The binder covers a largely hydrophobic surface of its target, a Tc1-like transposase DDE domain-containing protein from Gammaproteobacteria. Several strands form the floor of this surface, and loops and helices border it with a mixture of nonpolar, polar and charged side chains. The binder is a 63-residue miniprotein that lays two helices across the site.

Target sequence: MGLDNVDVWFQDEARFGQQNTTTRLWAKRGSRSRAVKQQQFEYAYLFGSVCPARGIGEALVVPRVNKDTMVEHLKQISTATEKGRHAVVIMDGASWHTDDIAEQFSNVSTIKLPPYSPELNPIEQVWSWLRQHYLANQSFTDYDDIVAKICAAWNRFLDSSKRVTKMCSRRWIELTS

Starting binder: RRRRRRRLLKILKALLRMLKQTKNPIIRIGIKLLFKFLYFRFSDDDDEEAREVRRRFYKAFKQ

Predicted complex (target, then binder):
């Protein structure tokens, strides 16, 4: 297995959503002087990975973070990895990221990094881009709306292969060529 | 930044340590590719300490 046969993926989880407003008279019973809005929190979690050398990414939007969700995300990466290649997935050392989580995938391995600055992780730049360019100043009506907007933002990020490539991947191409 | 430079150096040194501790060839290649990514994307041309870590890294990778 040579350098040309290994893809490096950067993986992370992010939470997206907002405090939803509902109408409920809370402060004054039988009064119309003011409607008190009860705020609800609606959140979705995005498991995202990017492979700068290939200019590709995979994402999974879920209501909860757990081990089964990570296994499904690794399956996405396994499927996206061409025959004869091996994916090395860089992830943090969260407690549910066990060393054996990738064993069911013959073409996937994981590396748990010690704590390091988020600004050095390419996927953090993707989170910032999604928040700034598509999700900024958005209101979400419910969970399904959160999911739809996250998926749309992710797909718009990936529409420009030059954006993904220019972010990180030119030096990867040189390294693998 | 000085703060980003210190954080970069910390992770580059950790990658060197991890490289010396693993025999799995796929993992070693992954560590090398990650080291190259971080070094060439974030290091300053005049960072002598980062250059020394890079020299030590490539020496260790050949072994």
């Amino acid at each position: 297995m040579g350098l040309d046969n290994v893809d490096v993926w950067f993986q992370d989880e992010a939470r997206f959503g907002q405090q939803n407003t509902t109408t409920r008279l809370w402060a004054k019973r039988g009064s119309r002087s003011r409607a008190v809005k009860q705020q609800q929190f609606e959140y979705a979690y995005l498991f995202g990975s990017v492979c700068p050398a290939r200019g590709i990414g995979e994402a999974l939007v879920v209501p909860r973070v757990n081990k089964d969700t990570m296994v499904e995300h690794l399956k996405q990466i396994s499927t996206a990895t061409e025959k004869g290649r091996h994916a090395v997935v860089i992830m943090d050392g969260a407690s549910w990221h066990t060393d054996d989580i990738a064993e069911q995938f013959s073409n996937v391995s994981t590396i748990k990094l010690p704590p390091y600055s988020p600004e050095l992780n390419p996927i953090e730049q993707v989170w910032s881009w999604l928040r700034q360019h598509y999700l900024a100043n958005q209101s979400f009506t419910d969970y399904d709306d959160i999911v739809a907007k996250i998926c749309a933002a992710w797909n718009r990020f990936l529409d420009s292969s030059k954006r993904v490539t220019k972010m990180c991947s030119r030096r990867w191409i040189e390294l693998t060529s | 930044r000085r703060r980003r430079r210190r954080r970069l150096l910390k992770i580059l040194k950790a990658l060197l340590r991890m490289l010396k501790q693993t025999k799995n060839p796929i993992i070693r290649i992954g560590i090398k590719l990650l080291f190259k990514f971080l070094y060439f994307r974030f290091s300053d041309d005049d960072d002598e300490e980062a250059r020394e870590v890079r020299r030590r890294f490539y020496k260790a990778f050949k072994q």

All structures and binding outcomes here are predictions, with no experimental measurements behind them. Each candidate carries three substitutions in the binder and is compared with the baseline, the best design up to that point.

## Candidate 1: G30K, K36F, L38K

All three positions lie in the binder's second helix. Gly30 sits just over target Val8, Val88 and Ile111, Lys36 rests on target Leu175, and Leu38 grazes target Leu120. The candidate comes out far behind in the prediction and is dropped. It has no reliable placement on the target, plausibly because two new lysines face nonpolar surface, where burying a charge is costly.

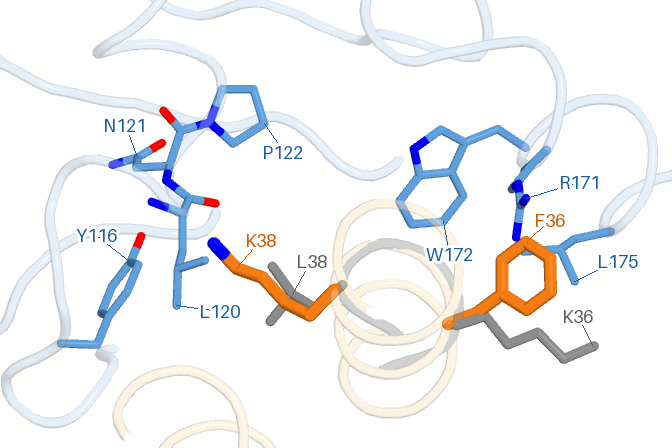
K36F and L38K, overlaid on the baseline pose near target Leu120 and Leu175, with old side chains gray, new ones orange and target residues blue. Throughout, dashed lines are the polar contacts of just the one model drawn; only those that persist from model to model count as bonds in the text.

## Candidate 2: I11V, F37L, F40L

Ile11, in the binder's first helix, touches target Pro114. In the second, Phe37 nestles among target Phe10, Pro122, Cys168 and Trp172, and Phe40 meets target Arg171. Predicted binding is weaker, so the baseline stays. Val11 adds target Tyr116 and Leu120 and Leu40 keeps its partner, but Leu37 trades target Pro122 and Cys168 for Leu175. Leucine may fill that hollow less well than a ring.

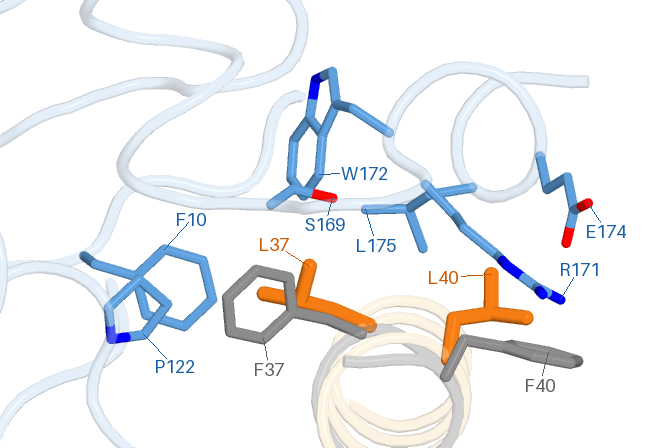
F37L and F40L beside target Phe10, Pro122, Arg171 and Trp172.

## Candidate 3: R7V, I26Q, L33M

Binder Arg7 hydrogen-bonds to target Ser117 and forms a salt bridge with target Glu119. Ile26 lies against target Met1 and His86, and Leu33 against target Leu3, Val6, Val8 and Trp172. This candidate is predicted to bind much more weakly and is discarded. No dependable complex emerges, so the cost of losing the arginine cannot be separated from the other changes.

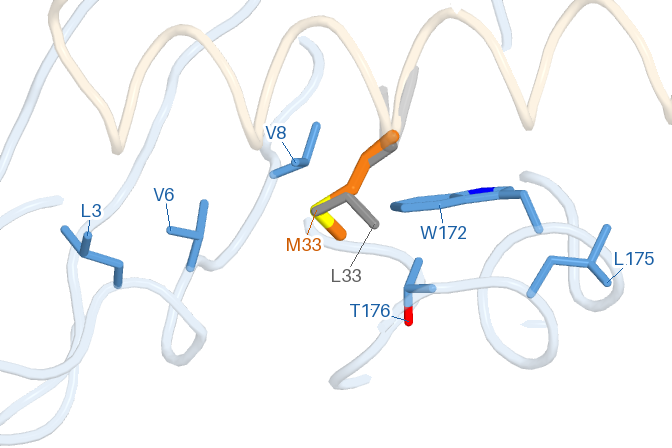
L33M near target Leu3, Val6, Val8 and Trp172.

## Candidate 4: I31L, L38W, F42M

In the second helix, Ile31 only brushes target Ile111, as Leu38 does target Leu120. Phe42, in the following loop, leans on that same leucine. The candidate comes out ahead in the prediction and becomes the baseline. Leu31 now sits firmly on target Ile111, while Trp38 spreads over target Leu113, Tyr116 and Leu120 and hydrogen-bonds to the Leu120 backbone. Met42 makes little contact. The indole, a broad ring with a hydrogen-bond donor, is a likely contributor, although its effect is not isolated.

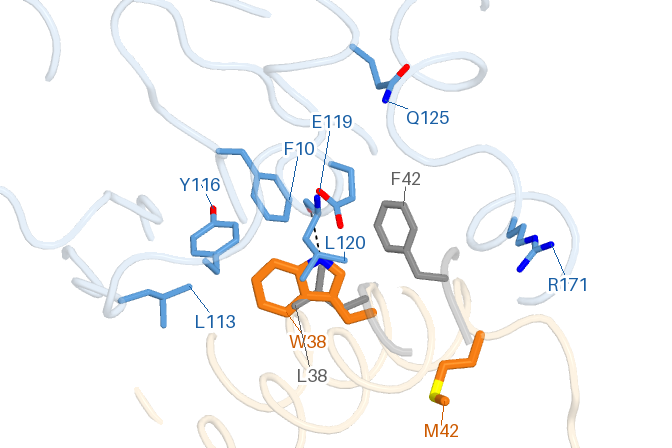
L38W and F42M with target Leu113, Tyr116, Leu120 and Arg171.

## Candidate 5: I27L, L31Q, L34N

Binder Ile27 and Leu31 share target Ile111, and Leu34 covers target Phe10 and Ile90, all on the strands. Modelled binding weakens sharply, and the baseline stands. The bound position becomes uncertain, probably because two polar amides would have to shed water against a floor offering them few hydrogen bonds.

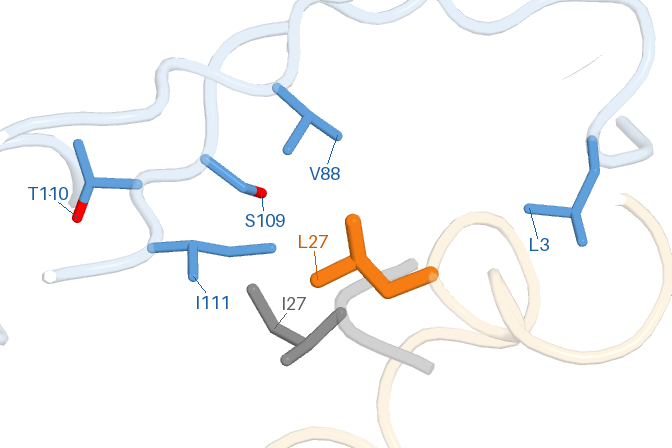
I27L near target Val88, Ser109 and Ile111.

## Candidate 6: R4Y, A14T, L33K

In the first helix, Arg4 skims target Glu119 and Ala14 has no consistent partner. In the second, Leu33 rests on target Val6 and Val8. The candidate is predicted to bind more tightly, and all three substitutions pass into the baseline. Tyr4 lies against target Glu119 and Trp172, and Thr14 reaches target Pro114. Lys33 keeps both valine contacts and hydrogen-bonds to the target's Val6 backbone. Together, these gains seem to outweigh any repulsion between the lysine and nearby target Arg85.

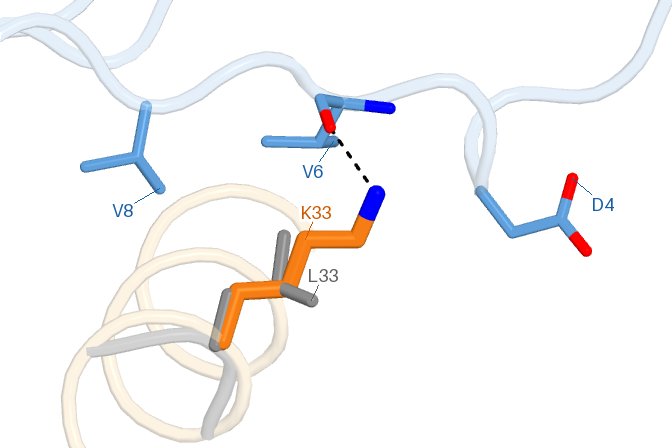
L33K with target Asp4, Val6 and Val8.

## Candidate 7: I11L, L15I, I27L

These swaps change only side-chain branching. Binder Ile11 contacts target Tyr116 and Leu120, Leu15 grazes target Leu113, and Ile27 meets target Ile111. The prediction puts the candidate behind, leaving the baseline in place. Both new leucines keep the same partners, while Ile15 loses its light touch and binder Arg41 loses a hydrogen bond to target Ser169. These small differences offer no clear explanation.

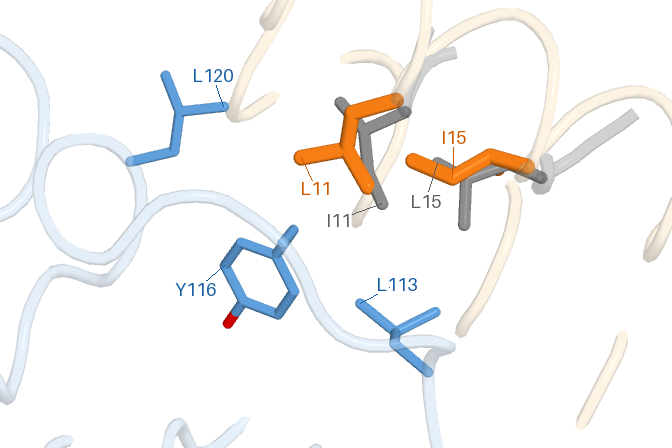
I11L and L15I beside target Leu113, Tyr116 and Leu120.

## Candidate 8: R1Y, I26W, I27D

Arg1, at the binder's tip, touches target Trp172, while Ile26 and Ile27 meet target His86 and Ile111, respectively. The candidate falls far behind in the prediction and is set aside. Yet Tyr1 finds target Ile173, Trp26 spreads across the target's N-terminus, and Asp27 hydrogen-bonds to target Ser109. Holding a carboxylate against target Ile111 may cost more than these contacts return.

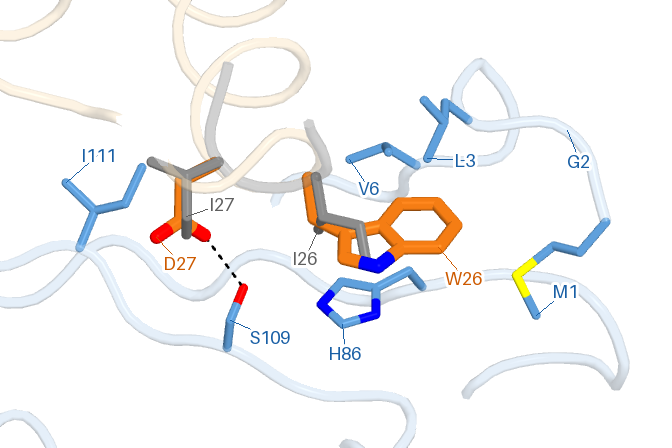
I26W and I27D with target Met1, His86, Ser109 and Ile111.

## Candidate 9: R7F, L34I, R41L

Binder Arg7 bonds with target Ser117 and Glu119, Leu34 covers target Phe10 and Ile90, and Arg41, ending the second helix, hydrogen-bonds to target Ser169. Much weaker binding is predicted, and nothing is kept. The binder shifts, both arginines' polar links disappear, and Ile34 retains only target Ile90. Losing polar attachments on both helices may be what lets it move.

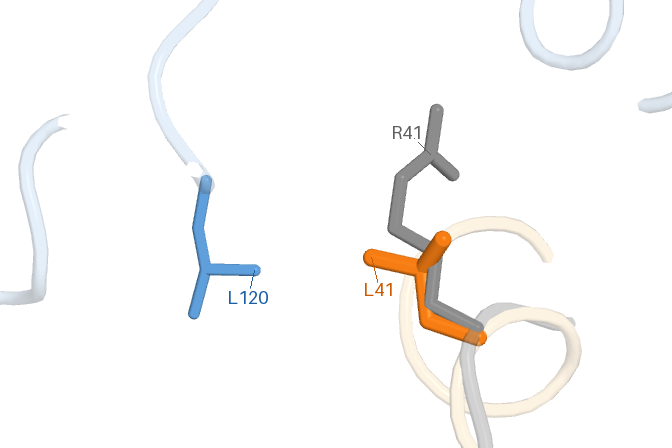
R41L near target Leu120, with the baseline binder overlaid on the new pose.

## Candidate 10: Y4M, R7Q, R17K

Along the first helix, Tyr4 touches target Glu119 and Trp172, Arg7 engages target Ser117 and Glu119, and Arg17 brushes target Pro114. The prediction is about level, so the baseline remains. Met4 keeps the tyrosine's partners and adds target Leu120. Gln7 still touches the serine but makes neither polar bond, and Lys17 has no regular contact. The salt bridge appears dispensable here, unless methionine compensates for it.

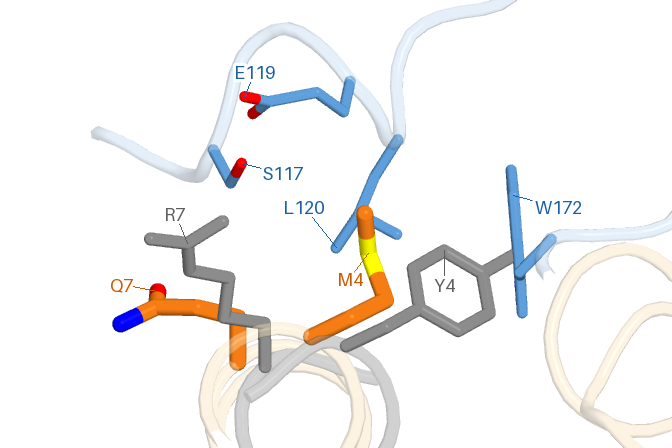
Y4M and R7Q with target Ser117, Glu119, Leu120 and Trp172.

## Candidate 11: Y4W, I26F, F37M

Binder Tyr4 lies on target Glu119 and Trp172, Ile26 on target His86, and Phe37 on target Phe10, Pro52 and Pro122. Predicted binding hardly changes, and the baseline is retained. Trp4 loses steady contact, Phe26 adds target Met1, and Met37 touches target Phe10 and Trp172. Gains and losses may cancel, with flexible methionine standing in for the ring.

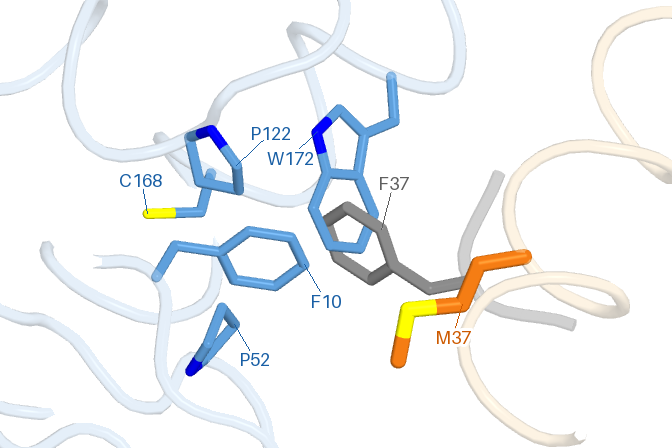
F37M among target Phe10, Pro52, Pro122 and Trp172.

## Candidate 12: R17K, I27V, L34F

Binder Arg17 skims target Pro114, Ile27 meets target Ile111, and Leu34 sits over target Phe10 and Ile90. This combination is predicted to bind far more weakly and is dropped. Lys17 has no steady partner, Val27 keeps its contact, and Phe34 adds target Leu113. However, binder Met18 loses that leucine and Trp38 loses target Phe10, suggesting that the larger ring crowds its neighbours.

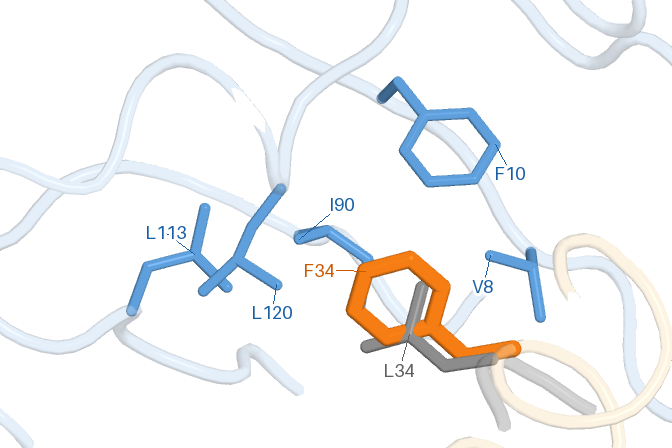
L34F against target Phe10, Ile90 and Leu113.

## Candidate 13: Y4R, I11K, W38Y

Binder Tyr4 contacts target Glu119 and Trp172. Ile11 and Trp38 share target Tyr116 and Leu120, with Trp38 also reaching target Phe10 and Leu113. The candidate comes out behind in the prediction and is not adopted. Lys11 lies along target Ser117 and Leu120, but Arg4 and Tyr38 make only glancing contact. Tyrosine apparently reproduces neither the indole's fit nor its backbone hydrogen bond.

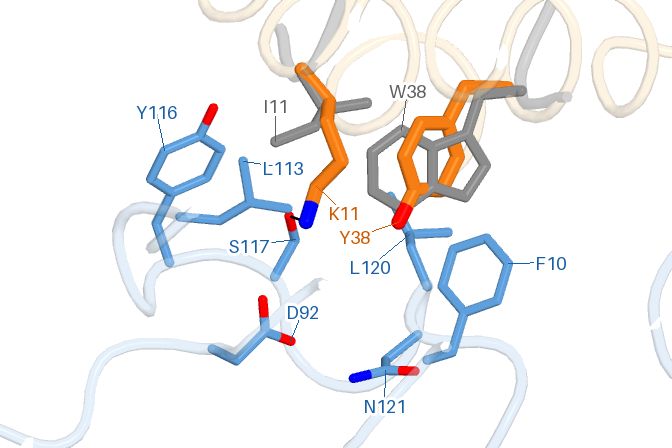
W38Y and I11K near target Phe10, Tyr116, Ser117 and Leu120.

## Candidate 14: Y4H, I11V, R41Q

Binder Tyr4 rests on target Glu119 and Trp172, Ile11 on target Tyr116 and Leu120, and Arg41 bonds to target Ser169. The candidate roughly ties in the prediction, leaving the baseline unchanged. Val11 keeps only the leucine, while His4 and Gln41 scarcely reach the target. The lost contacts, including the serine hydrogen bonds, seem to contribute little.

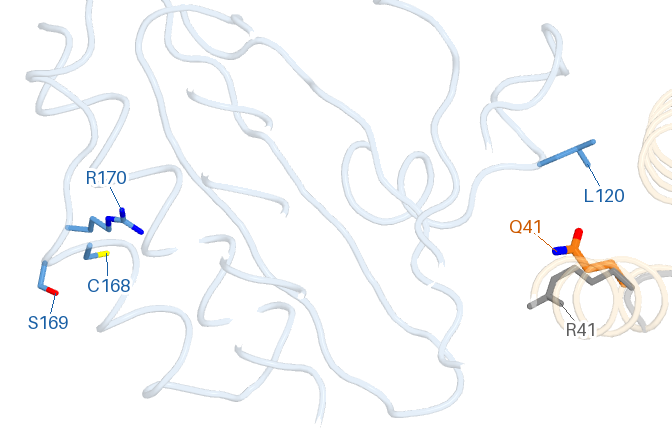
R41Q near target Leu120, Cys168 and Ser169.

## Candidate 15: R7Y, I27Y, R41P

Binder Arg7 pairs with target Ser117 and Glu119, Ile27 with target Ile111, and Arg41 with target Ser169. Computed binding is much weaker, so the baseline holds. Tyr27 gains a hydrogen bond to the target's Thr110 backbone, but Tyr7 lacks the arginine's polar bonds and Pro41 has no lasting contact. Proline, lacking a backbone NH, may also disturb the helix end.

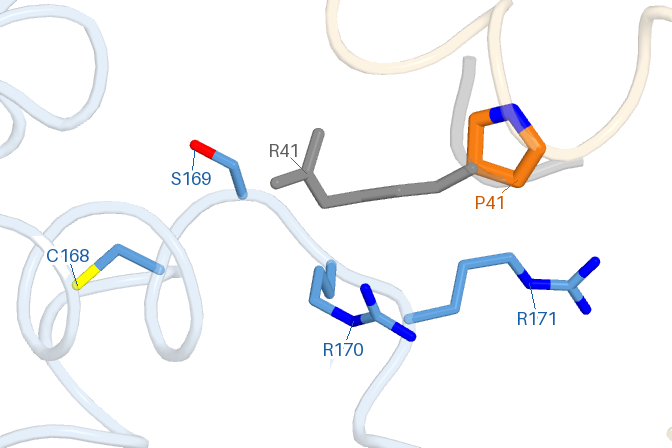
R41P beside target Cys168, Ser169 and Arg170.

## Candidate 16: R1Y, T14S, I29V

Binder Arg1 touches target Trp172, Thr14 meets target Pro114, and Ile29 lies on target Leu3 and Val6. The candidate trails in the prediction and is left aside. Tyr1 moves to target Ile173, Val29 keeps both partners, and Ser14 no longer holds the proline. Trimming a carbon from each of two side chains may loosen the fit.

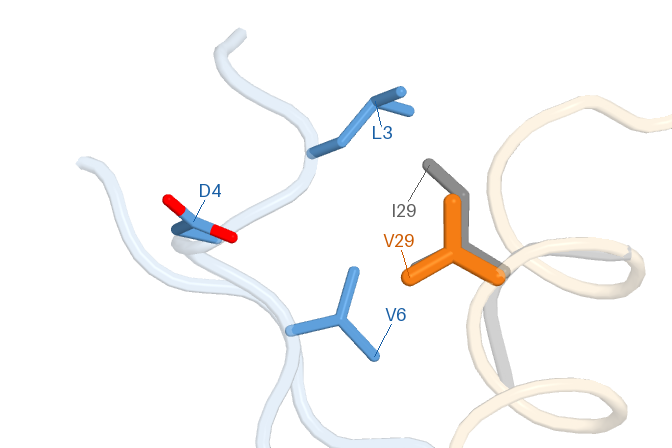
I29V with target Leu3, Asp4 and Val6.

## Candidate 17: I27L, L34V, R41Q

Along the second helix, Ile27 contacts target Ile111, Leu34 target Phe10 and Ile90, and Arg41 target Ser169. Binding is predicted to be about the same, and the baseline stays. Leu27 keeps its partner, Val34 keeps both and adds target Val8, and Gln41 gives up the hydrogen bonds. Preserved coverage of the strands may explain the tolerance.

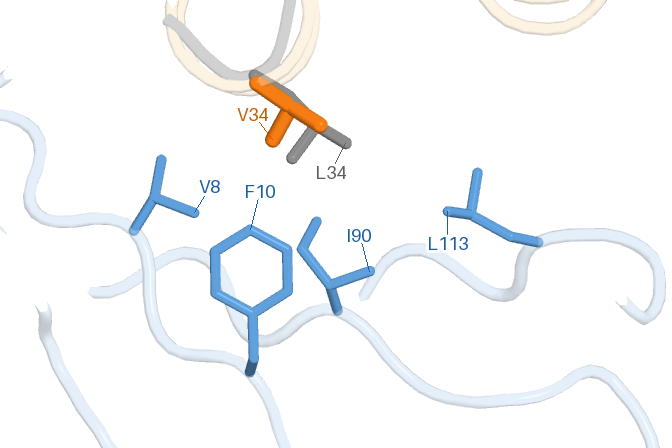
L34V over target Val8, Phe10 and Ile90.

## Candidate 18: Y4R, R7Q, L31R

Binder Tyr4 meets target Glu119 and Trp172, Arg7 bonds to target Ser117 and Glu119, and Leu31 covers target Ile111. The prediction places this candidate far behind, and it is discarded. No trustworthy bound arrangement is found. Since Arg4 and Gln7 each occur in earlier designs that do dock, suspicion falls on Arg31, a charge facing the nonpolar floor.

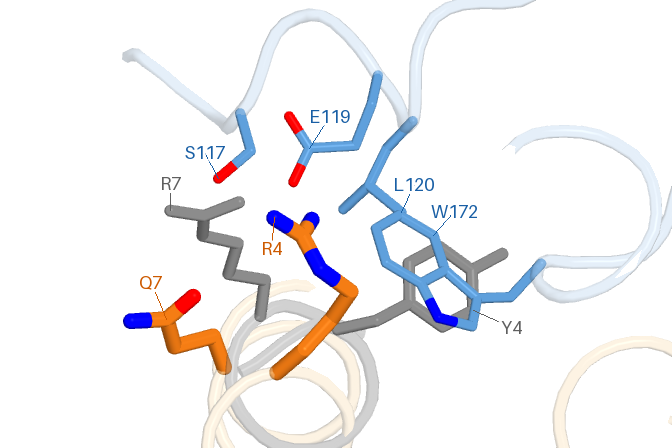
Y4R and R7Q, overlaid on the baseline pose near target Ser117, Glu119 and Trp172.

## Candidate 19: R17L, L31Y, W38S

Binder Arg17 grazes target Pro114, Leu31 rests on target Ile111, and Trp38 spans target Phe10, Leu113, Tyr116 and Leu120. The candidate is predicted to bind more weakly and is not kept. Leu17 finds no steady partner, Tyr31 preserves the isoleucine contact, and Ser38 merely brushes target Leu120. Serine probably leaves much of the indole's space empty.

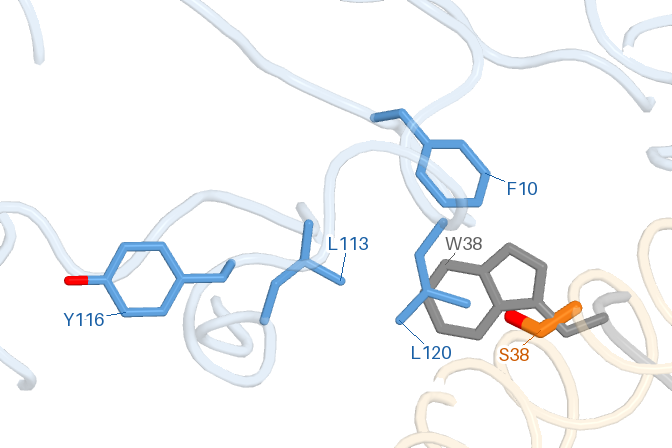
W38S with target Phe10, Leu113, Tyr116 and Leu120.

## The resulting design

Candidate 6 is the best design overall and is predicted to bind more tightly than the start. It combines R4Y, A14T and L33K with the earlier I31L, L38W and F42M.

Final binder: RRRYRRRLLKILKTLLRMLKQTKNPIIRIGLKKLFKFWYFRMSDDDDEEAREVRRRFYKAFKQ

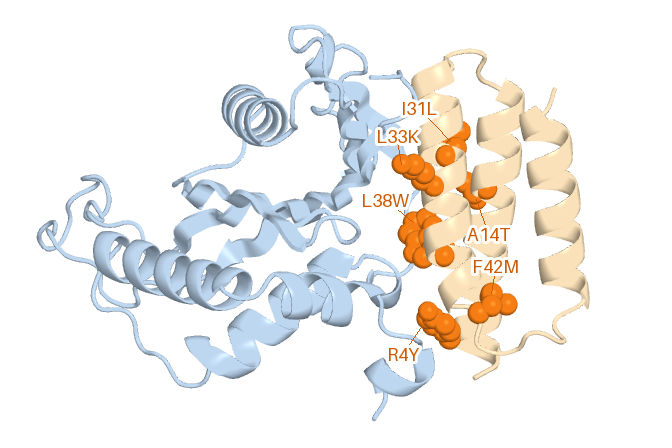
The final complex, with the target pale blue, the binder pale orange and side chains that differ from the start as orange spheres.

## What this target wants from a binder

Because substitutions come in groups, preferences at single positions are inferences. The predictions favor a nonpolar face on the binder's second helix: aliphatic residues at 27 and 31 over target Ile111, and leucine or valine at 34 over target Phe10 and Ile90. Phenylalanine or methionine suits 37. At 38 they favor tryptophan, which both covers hydrophobic surface and hydrogen-bonds to the target's Leu120 backbone.

Around this core, the favored binder has an aliphatic residue at 11 against target Leu120, threonine at 14 against target Pro114, and lysine at 33 reaching the target's Val6 backbone. Position 4 accepts several side chains. At 7 and 41, arginine supplies polar bonds and glutamine can be tolerated, whereas every candidate with a nonpolar or aromatic replacement falls far behind in the prediction.

The predictions disfavor charges or amides at binder positions 27, 30, 31 and 34, where tried, as well as a bulky ring at 34 and smaller residues at 38. Added contacts at the rim do not appear to rescue a poor match to the hydrophobic floor.